# Reshaping a minibinder against a MarR family regulator

We began with a helical minibinder of 65 residues, its second helix lying across the target, a MarR family transcriptional regulator from Hyphomicrobiales. Every structure and binding change here was predicted by computation, and none was observed.

The target sequence: MTTTTETTKRDAAFTVSRVINMLRTLSPDMPMQQADVLFQVVLYPGLTMADICKRTGLSQSSVSRNVSAMSKFHRLGKPGLDLVEAVIDPREPRRRLIFLTTHGKAFITKLLRNVDAEYSVDKETDARLEIERMHEEAMAKEETSSTRGRAKRPQ

The starting design: SEILAEKGEEAKDLFLEYLELESKGEDGDIVGSELFQVLVQWSDEDLDIYDARMAEFAAEWRANN

Predicted complex (target, then binder):
């Protein structure tokens, strides 16, 4: 298996190079801190602004600038990269949770399959569908709601 | 700009509240989300001005705490 180990070392450098080239093709001048923010969303679907700040060490304005640039609409209707989006937390409507968009999921899947051919963003998809389901339940319960069972869910 | 005079005060208040919550080890997720919603509407020029001012406020805050 020595040959496999040496091939793996060369493949690692090619893999990282390909990942970098794919990011540059998407956004030729992508700042490294923007890539950092993107991968925090990949690693921790549904994280908050505060989470991103803590994990990256970036200021709130830097995180906001990067998230906005990677959103569908940057500023004043200018298009962004459409990789991430802020979703309302149905349990706390003042809170925003950051997820990958559909385009972001497709891009990240393609990107990370250079590293792991079986990489899947299914975990991210499930979390977002769960948030949307909770949102729909909150709206439906508005008229005849029951409070049973809410204390059972870990927060 | 005049936009910074009005919206800048809101962002400053939220920023200082966030710093205080963080210093106490308290949950800043709501305040951080509100600050984000304010800042995503701003131009790059306004964000540059905000960054310079918040860096000054953060330095003063740490010096006093």
């Amino acid at each position: 298996m020595t040959t496999t180990t040496e091939t793996t070392k060369r493949d690692a450098a090619f893999t990282v190079s390909r990942v970098i080239n794919m990011l540059r093709t998407l956004s030729p001048d992508m700042p490294m801190q923007q890539a950092d923010v993107l991968f925090q969303v990949v690693l921790y679907p549904g994280l908050t602004m505060a989470d991103i700040c803590k994990r990256t060490g970036l200021s709130q304005s830097s995180v906001s600038r990067n998230v906005s640039a990677m959103s569908k609409f940057h500023r004043l209707g200018k298009p962004g990269l459409d990789l991430v989006e802020a979703v309302i937390d149905p349990r706390e409507p003042r809170r925003r949770l950051i997820f990958l968009t559909t385009h972001g999921k497709a891009f990240i899947t393609k990107l990370l399959r250079n590293v792991d051919a079986e990489y899947s963003v299914d975990k991210e998809t499930d979390a977002r569908l769960e948030i949307e389901r909770m949102h729909e339940e909150a709206m439906a319960k508005e008229e005849t709601s029951s409070t049973r069972g809410r204390a059972k869910r870990p927060q | 700009s005049e936009i910074l005079a009005e919206k800048g005060e809101e962002a400053k208040d939220l920023f200082l509240e966030y710093l205080e919550l963080e210093s106490k080890g308290e949950d800043g997720d709501i305040v951080g989300s509100e600050l984000f919603q304010v800042l995503v509407q701003w131009s790059d020029e306004d964000l540059d001005i905000y960054d310079a001012r918040m860096a000054e406020f953060a330095a003063e805050w740490r010096a006093n705490n």

Along that second helix, Ile30, Ser33, Glu34 and Gln37 met a target loop carrying Glu92, Arg94, Arg95 and Arg96, while Phe36 rested against the target's Met49, Ser64 and Val67. The first helix brought Phe15 and Tyr18 up to target Gln60, and the third surrounded target Arg65 with Asp44, Asp48 and Asp51.

Each variant was made from, and compared with, the best design so far, the working design. All substitutions were in the binder.

## Aspartate 29 to tyrosine, phenylalanine 36 to tryptophan, glutamine 41 to glycine

Asp29 hydrogen-bonded to target Thr48, close to the like charge of the target's own Asp51. Phe36 lay against target Met49, Ser64 and Val67, and Gln41 grazed target Arg75. When all three substitutions were introduced, the predicted verdict for binding was severe impairment. The variant could not be placed reliably. Crowding by larger rings or a helix loosened by glycine could each have contributed.

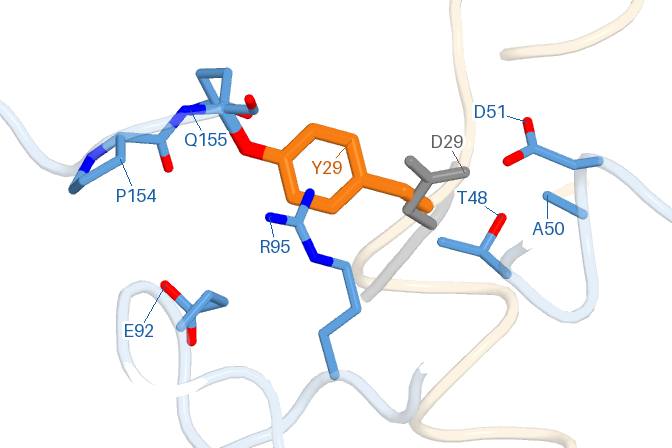
Aspartate 29 to tyrosine, with the old side chain gray, the new one orange, and target residues, including Thr48, Asp51 and Arg95, blue. These views use one predicted model apiece and draw its polar contacts as dashes; the discussion ignores those that don't recur across predictions.

## Tyrosine 18 to phenylalanine, aspartate 29 to asparagine, isoleucine 30 to tyrosine

On the target, Tyr18 touched Ala50 and Gln60, Asp29 bonded to Thr48, and Ile30 leaned on Glu92 and Arg94. Set against the working design, this variant was predicted to bind less well. Its position was uncertain, and the lost hydroxyl, lost charge and added bulk could not be judged separately.

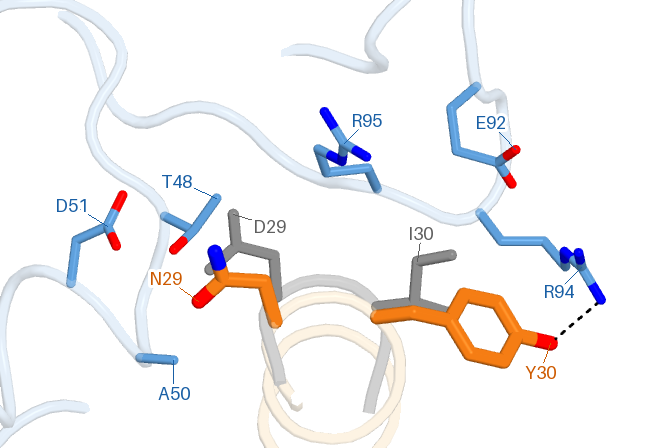
Aspartate 29 to asparagine and isoleucine 30 to tyrosine, near target Thr48, Glu92 and Arg94.

## Leucine 47 to glutamate

Leu47 lay against target Arg65. Glutamate in its place: a worse binder, by prediction. No dependable arrangement emerged. An acid beside an arginine might sound attractive, but the binder already had three aspartates there, and a fourth negative charge may have been repelled by them.

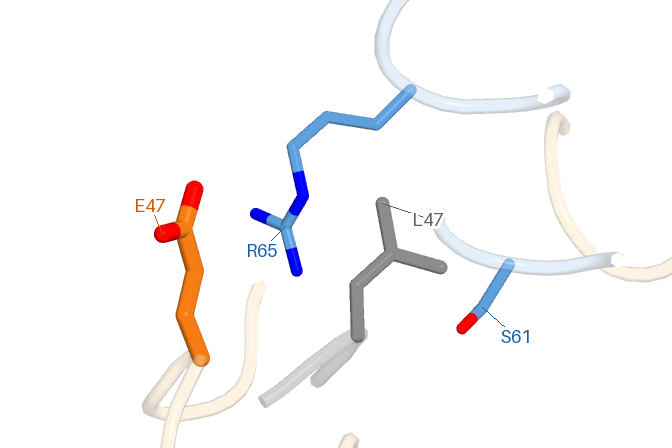
Leucine 47 to glutamate, overlaid on the earlier pose beside target Ser61 and Arg65.

## Phenylalanine 36 to asparagine

Phe36 covered the target's Met49, Ser64 and Val67. In silico, asparagine there lowered the expected affinity, and the binder found no clear seat. A small polar amide was probably a poor replacement for a broad ring on this largely nonpolar patch.

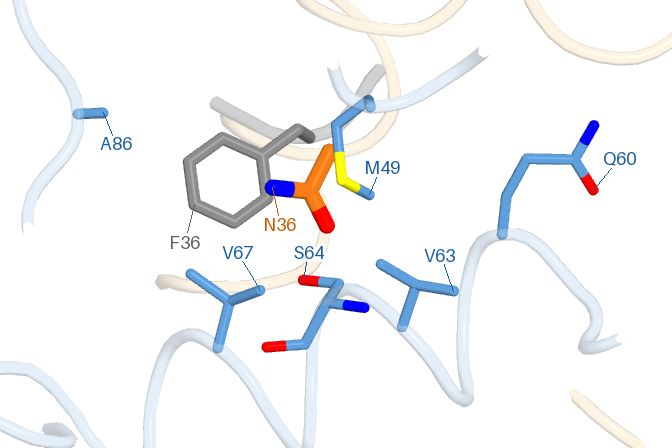
Phenylalanine 36 to asparagine, overlaid on the earlier pose with target Met49, Ser64 and Val67.

## Glutamine 37 to glutamate, valine 40 to proline, serine 43 to threonine

Gln37 rested on target Arg96, Val40 made a backbone hydrogen bond with target Ser64, and Ser43 brushed target Arg75. With these substitutions, the computed verdict was impaired binding, and the geometry was unresolved. Proline, which disrupts helical hydrogen bonding, was a plausible suspect, though it was never tested alone.

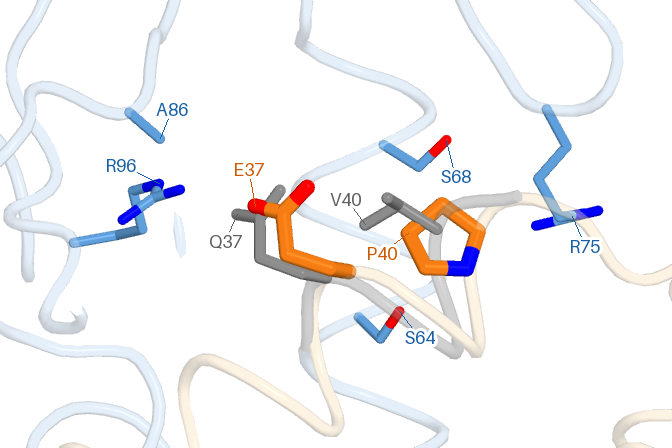
Valine 40 to proline and glutamine 37 to glutamate, with target Ser64, Arg75 and Arg96.

## Tryptophan 42 to phenylalanine

Trp42, in the loop between the binder's second and third helices, only skimmed target Arg75. Compared with the working design, the phenylalanine variant showed superior predicted binding and was carried forward. The smaller ring also just skimmed that arginine, while the binder's Leu39 and Tyr50 lost their packing against target Ser61. The contacts did not explain the gain.

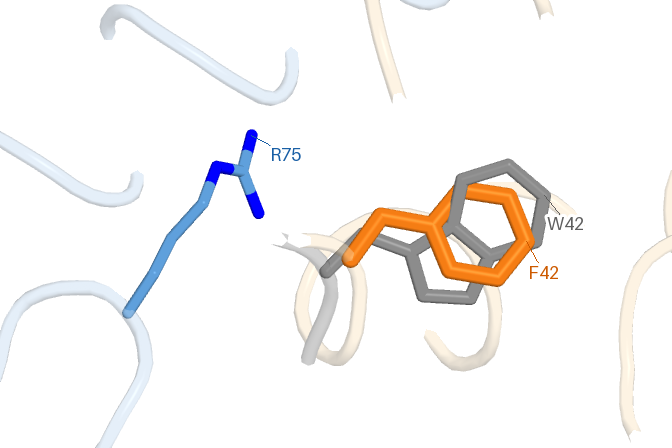
Tryptophan 42 to phenylalanine, beside target Arg75.

## Aspartate 51 to tyrosine

The binder's Asp51 sat against target Ser61 and hydrogen-bonded to it. Tyrosine here: a far worse predicted binder. There was no trustworthy complex to inspect, but a bulky ring probably could not reproduce the close polar contact of a short carboxylate.

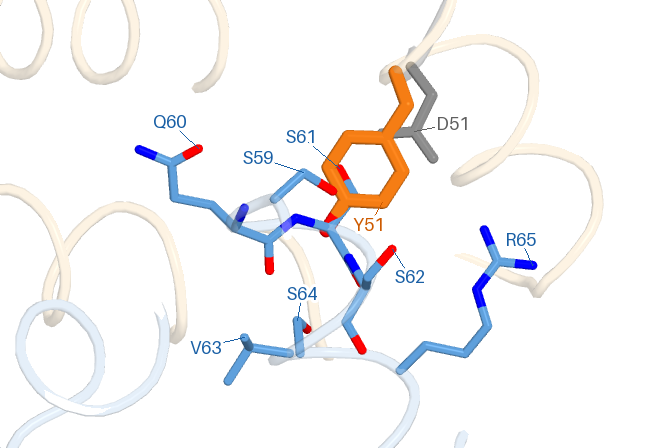
Aspartate 51 to tyrosine, overlaid on the earlier pose near target Ser59, Ser61 and Arg65.

## Glycine 28 to leucine

Gly28, early in the second helix, had only glancing contact with target Ala50. In silico, leucine raised the expected affinity, and it joined Phe42 in the working design. Its contact with that alanine remained marginal, so the benefit may have come from within the binder, since leucine favors a helix much more than glycine does.

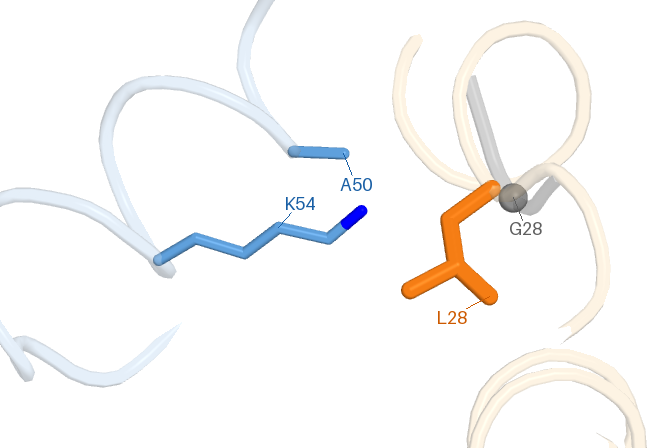
Glycine 28 to leucine, near target Ala50 and Lys54.

## Leucine 47 to serine

By now Leu47 touched both Ser61 and Arg65 of the target. When serine was introduced, the predicted verdict was essentially no change, and leucine stayed. Serine hardly reached either partner. Elsewhere, Phe36 gained packing against target Ala86 and Leu39 against target Ser61, while the binder's Asp51 lost its packing on that serine. Leucine's bulk seemed dispensable, suggesting that glutamate's earlier trouble lay in its charge.

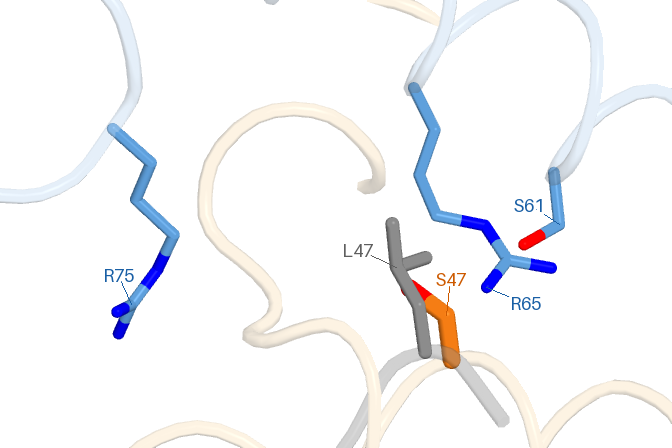
Leucine 47 to serine, with target Ser61, Arg65 and Arg75.

## Aspartate 51 to asparagine

At this stage the binder's Asp51 hydrogen-bonded to target Ser59 and Ser61. Set beside the working design, the asparagine variant was inferior in computed binding. It still touched Ser61, but both hydrogen bonds were gone. Because the two side chains are similar in size, this pointed to the charged carboxylate as the better partner for those hydroxyls.

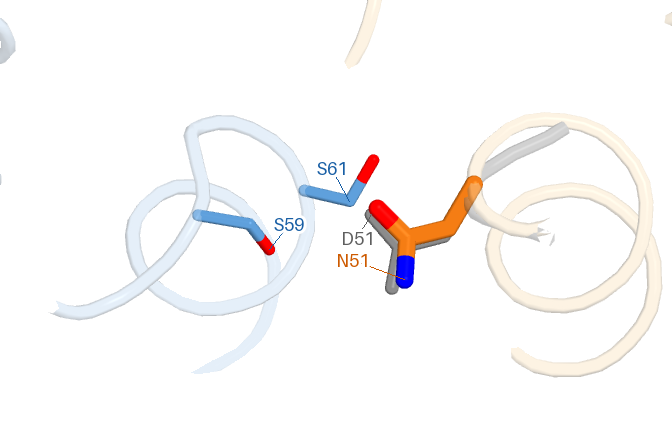
Aspartate 51 to asparagine, beside target Ser59 and Ser61.

## Glycine 32 to glutamine, phenylalanine 36 to tyrosine, aspartate 44 to phenylalanine

Gly32 grazed target Met49, Phe36 occupied its usual patch, and Asp44 formed salt bridges with target Arg65 and Arg75. The three substitutions together: a much worse binder in the model, with no settled placement. Removing the acid, or crowding the patch with polar groups, could have been responsible.

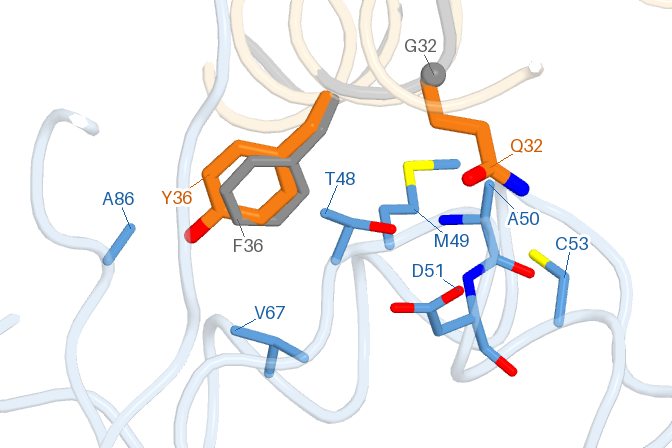
Phenylalanine 36 to tyrosine and glycine 32 to glutamine, overlaid on the earlier pose near target Met49 and Val67.

## Leucine 35 to phenylalanine, phenylalanine 36 to methionine, phenylalanine 42 to histidine

Leu35 pressed on target Gln60, Phe36 on target Met49, Ser64 and Val67, and Phe42 lightly met target Arg75. In silico, this combination sharply lowered affinity and left the binding mode undefined. Reshaping two neighboring hydrophobic residues may have spoiled the fit, but no single substitution could be blamed.

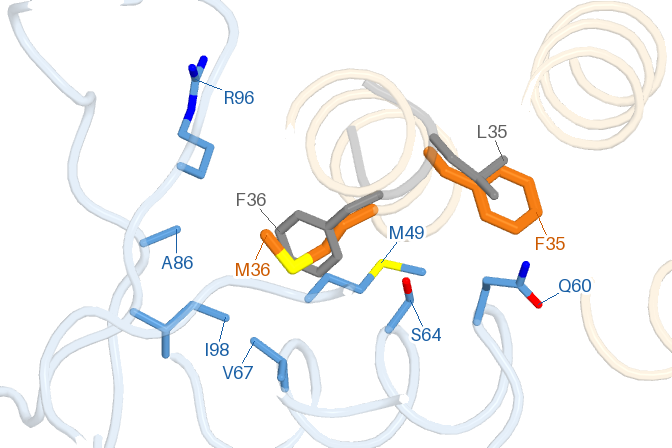
Phenylalanine 36 to methionine and leucine 35 to phenylalanine, with target Met49, Gln60 and Val67.

## Phenylalanine 42 to tryptophan

Phe42 made only that light contact with target Arg75. When tryptophan was restored, the predicted verdict was impairment, so phenylalanine remained. Trp42 actually gained a backbone hydrogen bond with the arginine. Both directions of this swap thus favored phenylalanine, for reasons the contacts did not reveal.

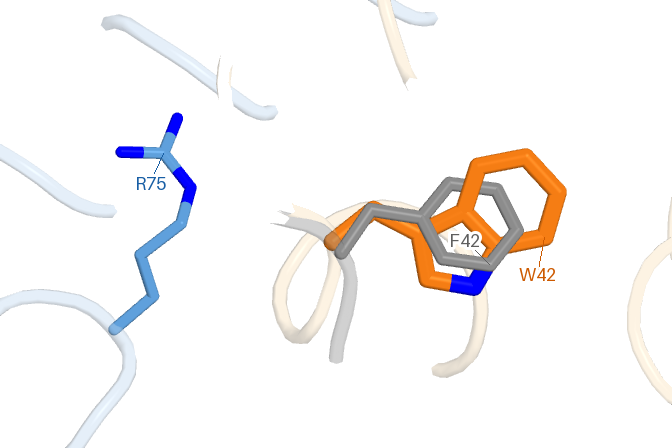
Phenylalanine 42 to tryptophan, beside target Arg75.

## Isoleucine 30 to alanine

Ile30 lay against Glu92 and Arg94 in the target's loop. Weighed against the working design, the alanine variant was far inferior in predicted binding. Alanine kept the arginine contact but lost the glutamate. Charged side chains have nonpolar stems, and isoleucine probably covered these in a way that a lone methyl group could not.

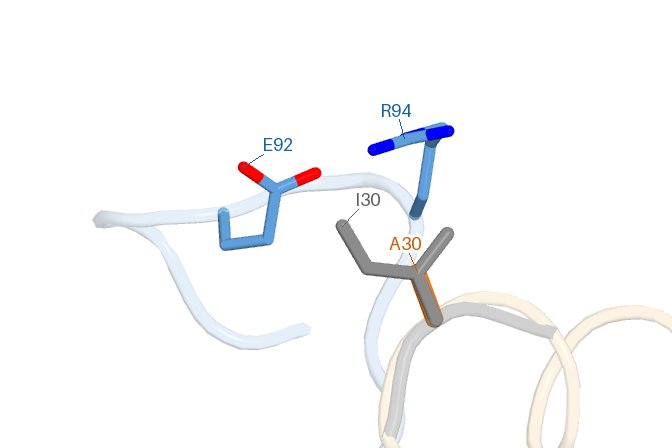
Isoleucine 30 to alanine, with target Glu92 and Arg94.

## Valine 40 to glutamate, phenylalanine 57 to valine, alanine 58 to glutamate

Val40 sat just within reach of target Ser64, Ser68 and Arg75, while Phe57 and Ala58, in the third helix, had no lasting target contact. This trio: a better predicted binder, and all three entered the working design.

Glu40 made a backbone hydrogen bond with target Arg75, Val57 and Glu58 still had no steady partner on the target, and the binder's Asp51 lost its packing against target Ser61. The new bond may have helped, as may extra negative charge facing an arginine-rich target, but the credit could not be divided.

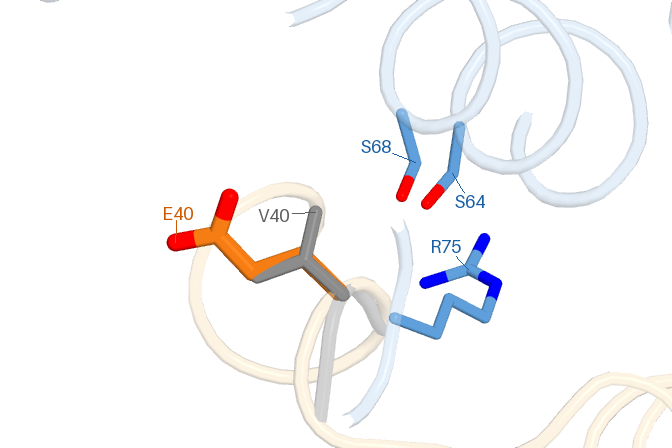
Valine 40 to glutamate, with target Ser64, Ser68 and Arg75.

## Glutamate 34 to aspartate

Glu34 by this point only brushed target Arg94. In silico, shortening it to aspartate lowered affinity, even though Asp34 formed a salt bridge with that arginine. Ser33 lost its packing against target Arg95, Gln37 lost a hydrogen bond to target Arg96, and Phe36 traded the target's Val67 for Cys53, Gln60 and Val63. The salt bridge apparently came at the price of a poorer fit elsewhere.

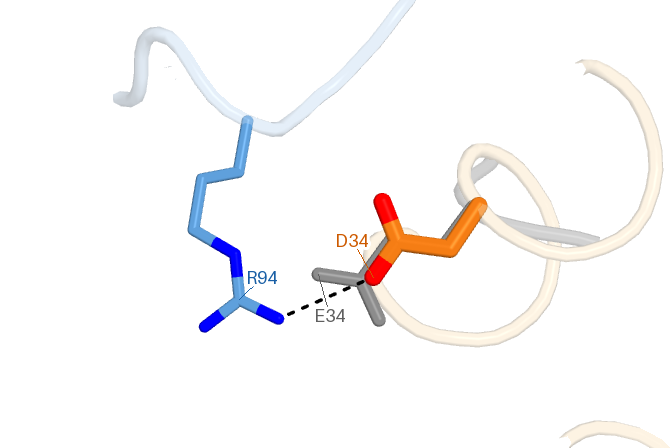
Glutamate 34 to aspartate, beside target Arg94.

## Glutamate 34 to aspartate, phenylalanine 36 to serine, aspartate 51 to leucine

Glu34 grazed target Arg94, Phe36 covered the patch around target Met49, and the binder's Asp51 bonded to target Ser61. With all three replaced, the computed verdict was heavy impairment, and no credible docking remained. Losing both the ring and the carboxylate was a likely cause, in line with the earlier single substitutions at those positions.

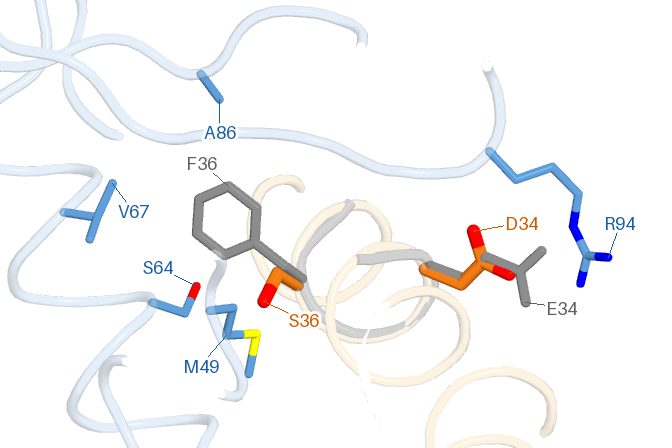
Phenylalanine 36 to serine and glutamate 34 to aspartate, overlaid on the earlier pose with target Met49, Val67 and Arg94.

## Glycine 32 to phenylalanine, phenylalanine 36 to methionine, aspartate 51 to tyrosine

Gly32 lay at the edge of target Met49, next to the patch under Phe36, and the binder's Asp51 held target Ser61. Against the working design, this variant's modelled binding was far inferior, and its orientation was unclear. Tyrosine at 51 had been very damaging alone and might have sufficed here.

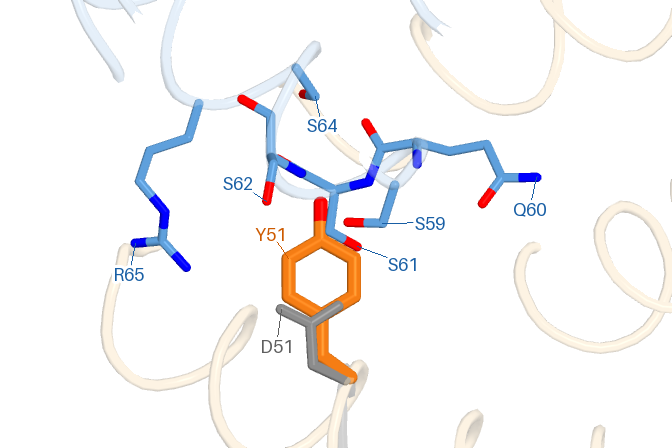
Aspartate 51 to tyrosine, overlaid on the earlier pose beside target Ser59, Ser61 and Arg65.

## Isoleucine 30 to alanine, revisited

In the working design that now carried Glu40, Ile30 still rested on target Glu92 and Arg94. Alanine in this setting: again a far worse predicted binder. Only the arginine contact survived, strengthening the inference that this position needed enough bulk to reach both.

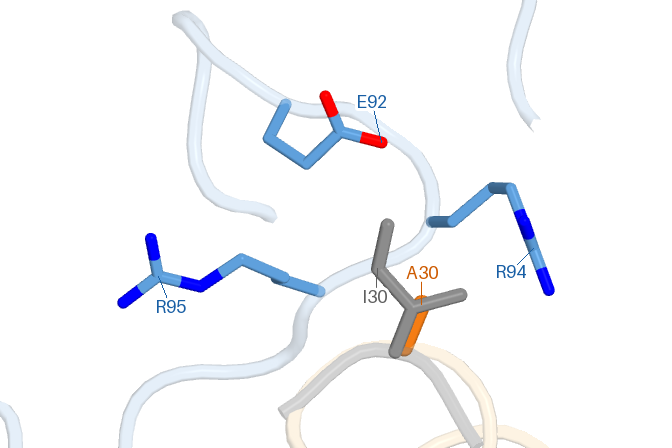
Isoleucine 30 to alanine, with target Glu92, Arg94 and Arg95.

## The final design and what the target favored

The best design carried glycine 28 to leucine, valine 40 to glutamate, tryptophan 42 to phenylalanine, phenylalanine 57 to valine and alanine 58 to glutamate. It was predicted to bind far better than the start, through a confidently modelled interface.

Its sequence: SEILAEKGEEAKDLFLEYLELESKGEDLDIVGSELFQVLEQFSDEDLDIYDARMAEVEAEWRANN

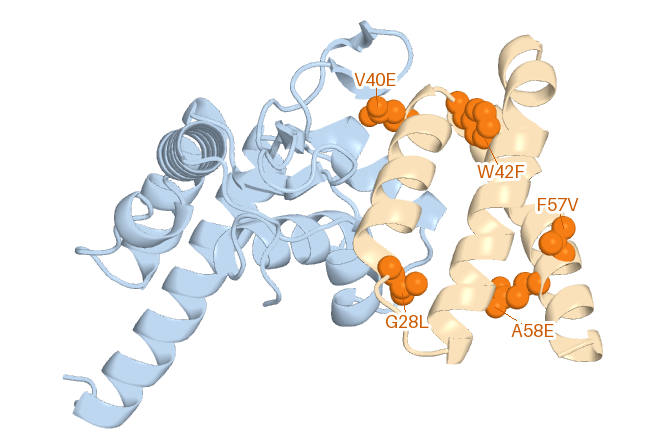
The final complex, with the target pale blue, the binder pale orange, and side chains that differ from the start as orange spheres.

So what did this target want from a binder? The predictions favored a sizable hydrophobic residue at 30, against target Glu92 and Arg94; phenylalanine at 36, over target Met49, Ser64 and Val67; and aspartate at 51, bonded to target Ser61. Around these, the binder's Phe15, Tyr18, Leu35 and Leu39 surrounded target Gln60, Ser33 and Gln37 held target Arg96, and aspartates at 29, 44 and 48 paired with target arginines. At the margins, the predictions preferred leucine at 28, glutamate at 34 and phenylalanine at 42, with the substitutions at 40, 57 and 58 supported only as a group.

They argued against shrinking position 30, putting a small polar residue at 36, giving up the carboxylate at 51, or adding another acid at 47, where serine was tolerated. They also warned against trusting a single new salt bridge or hydrogen bond without checking the rest of the interface.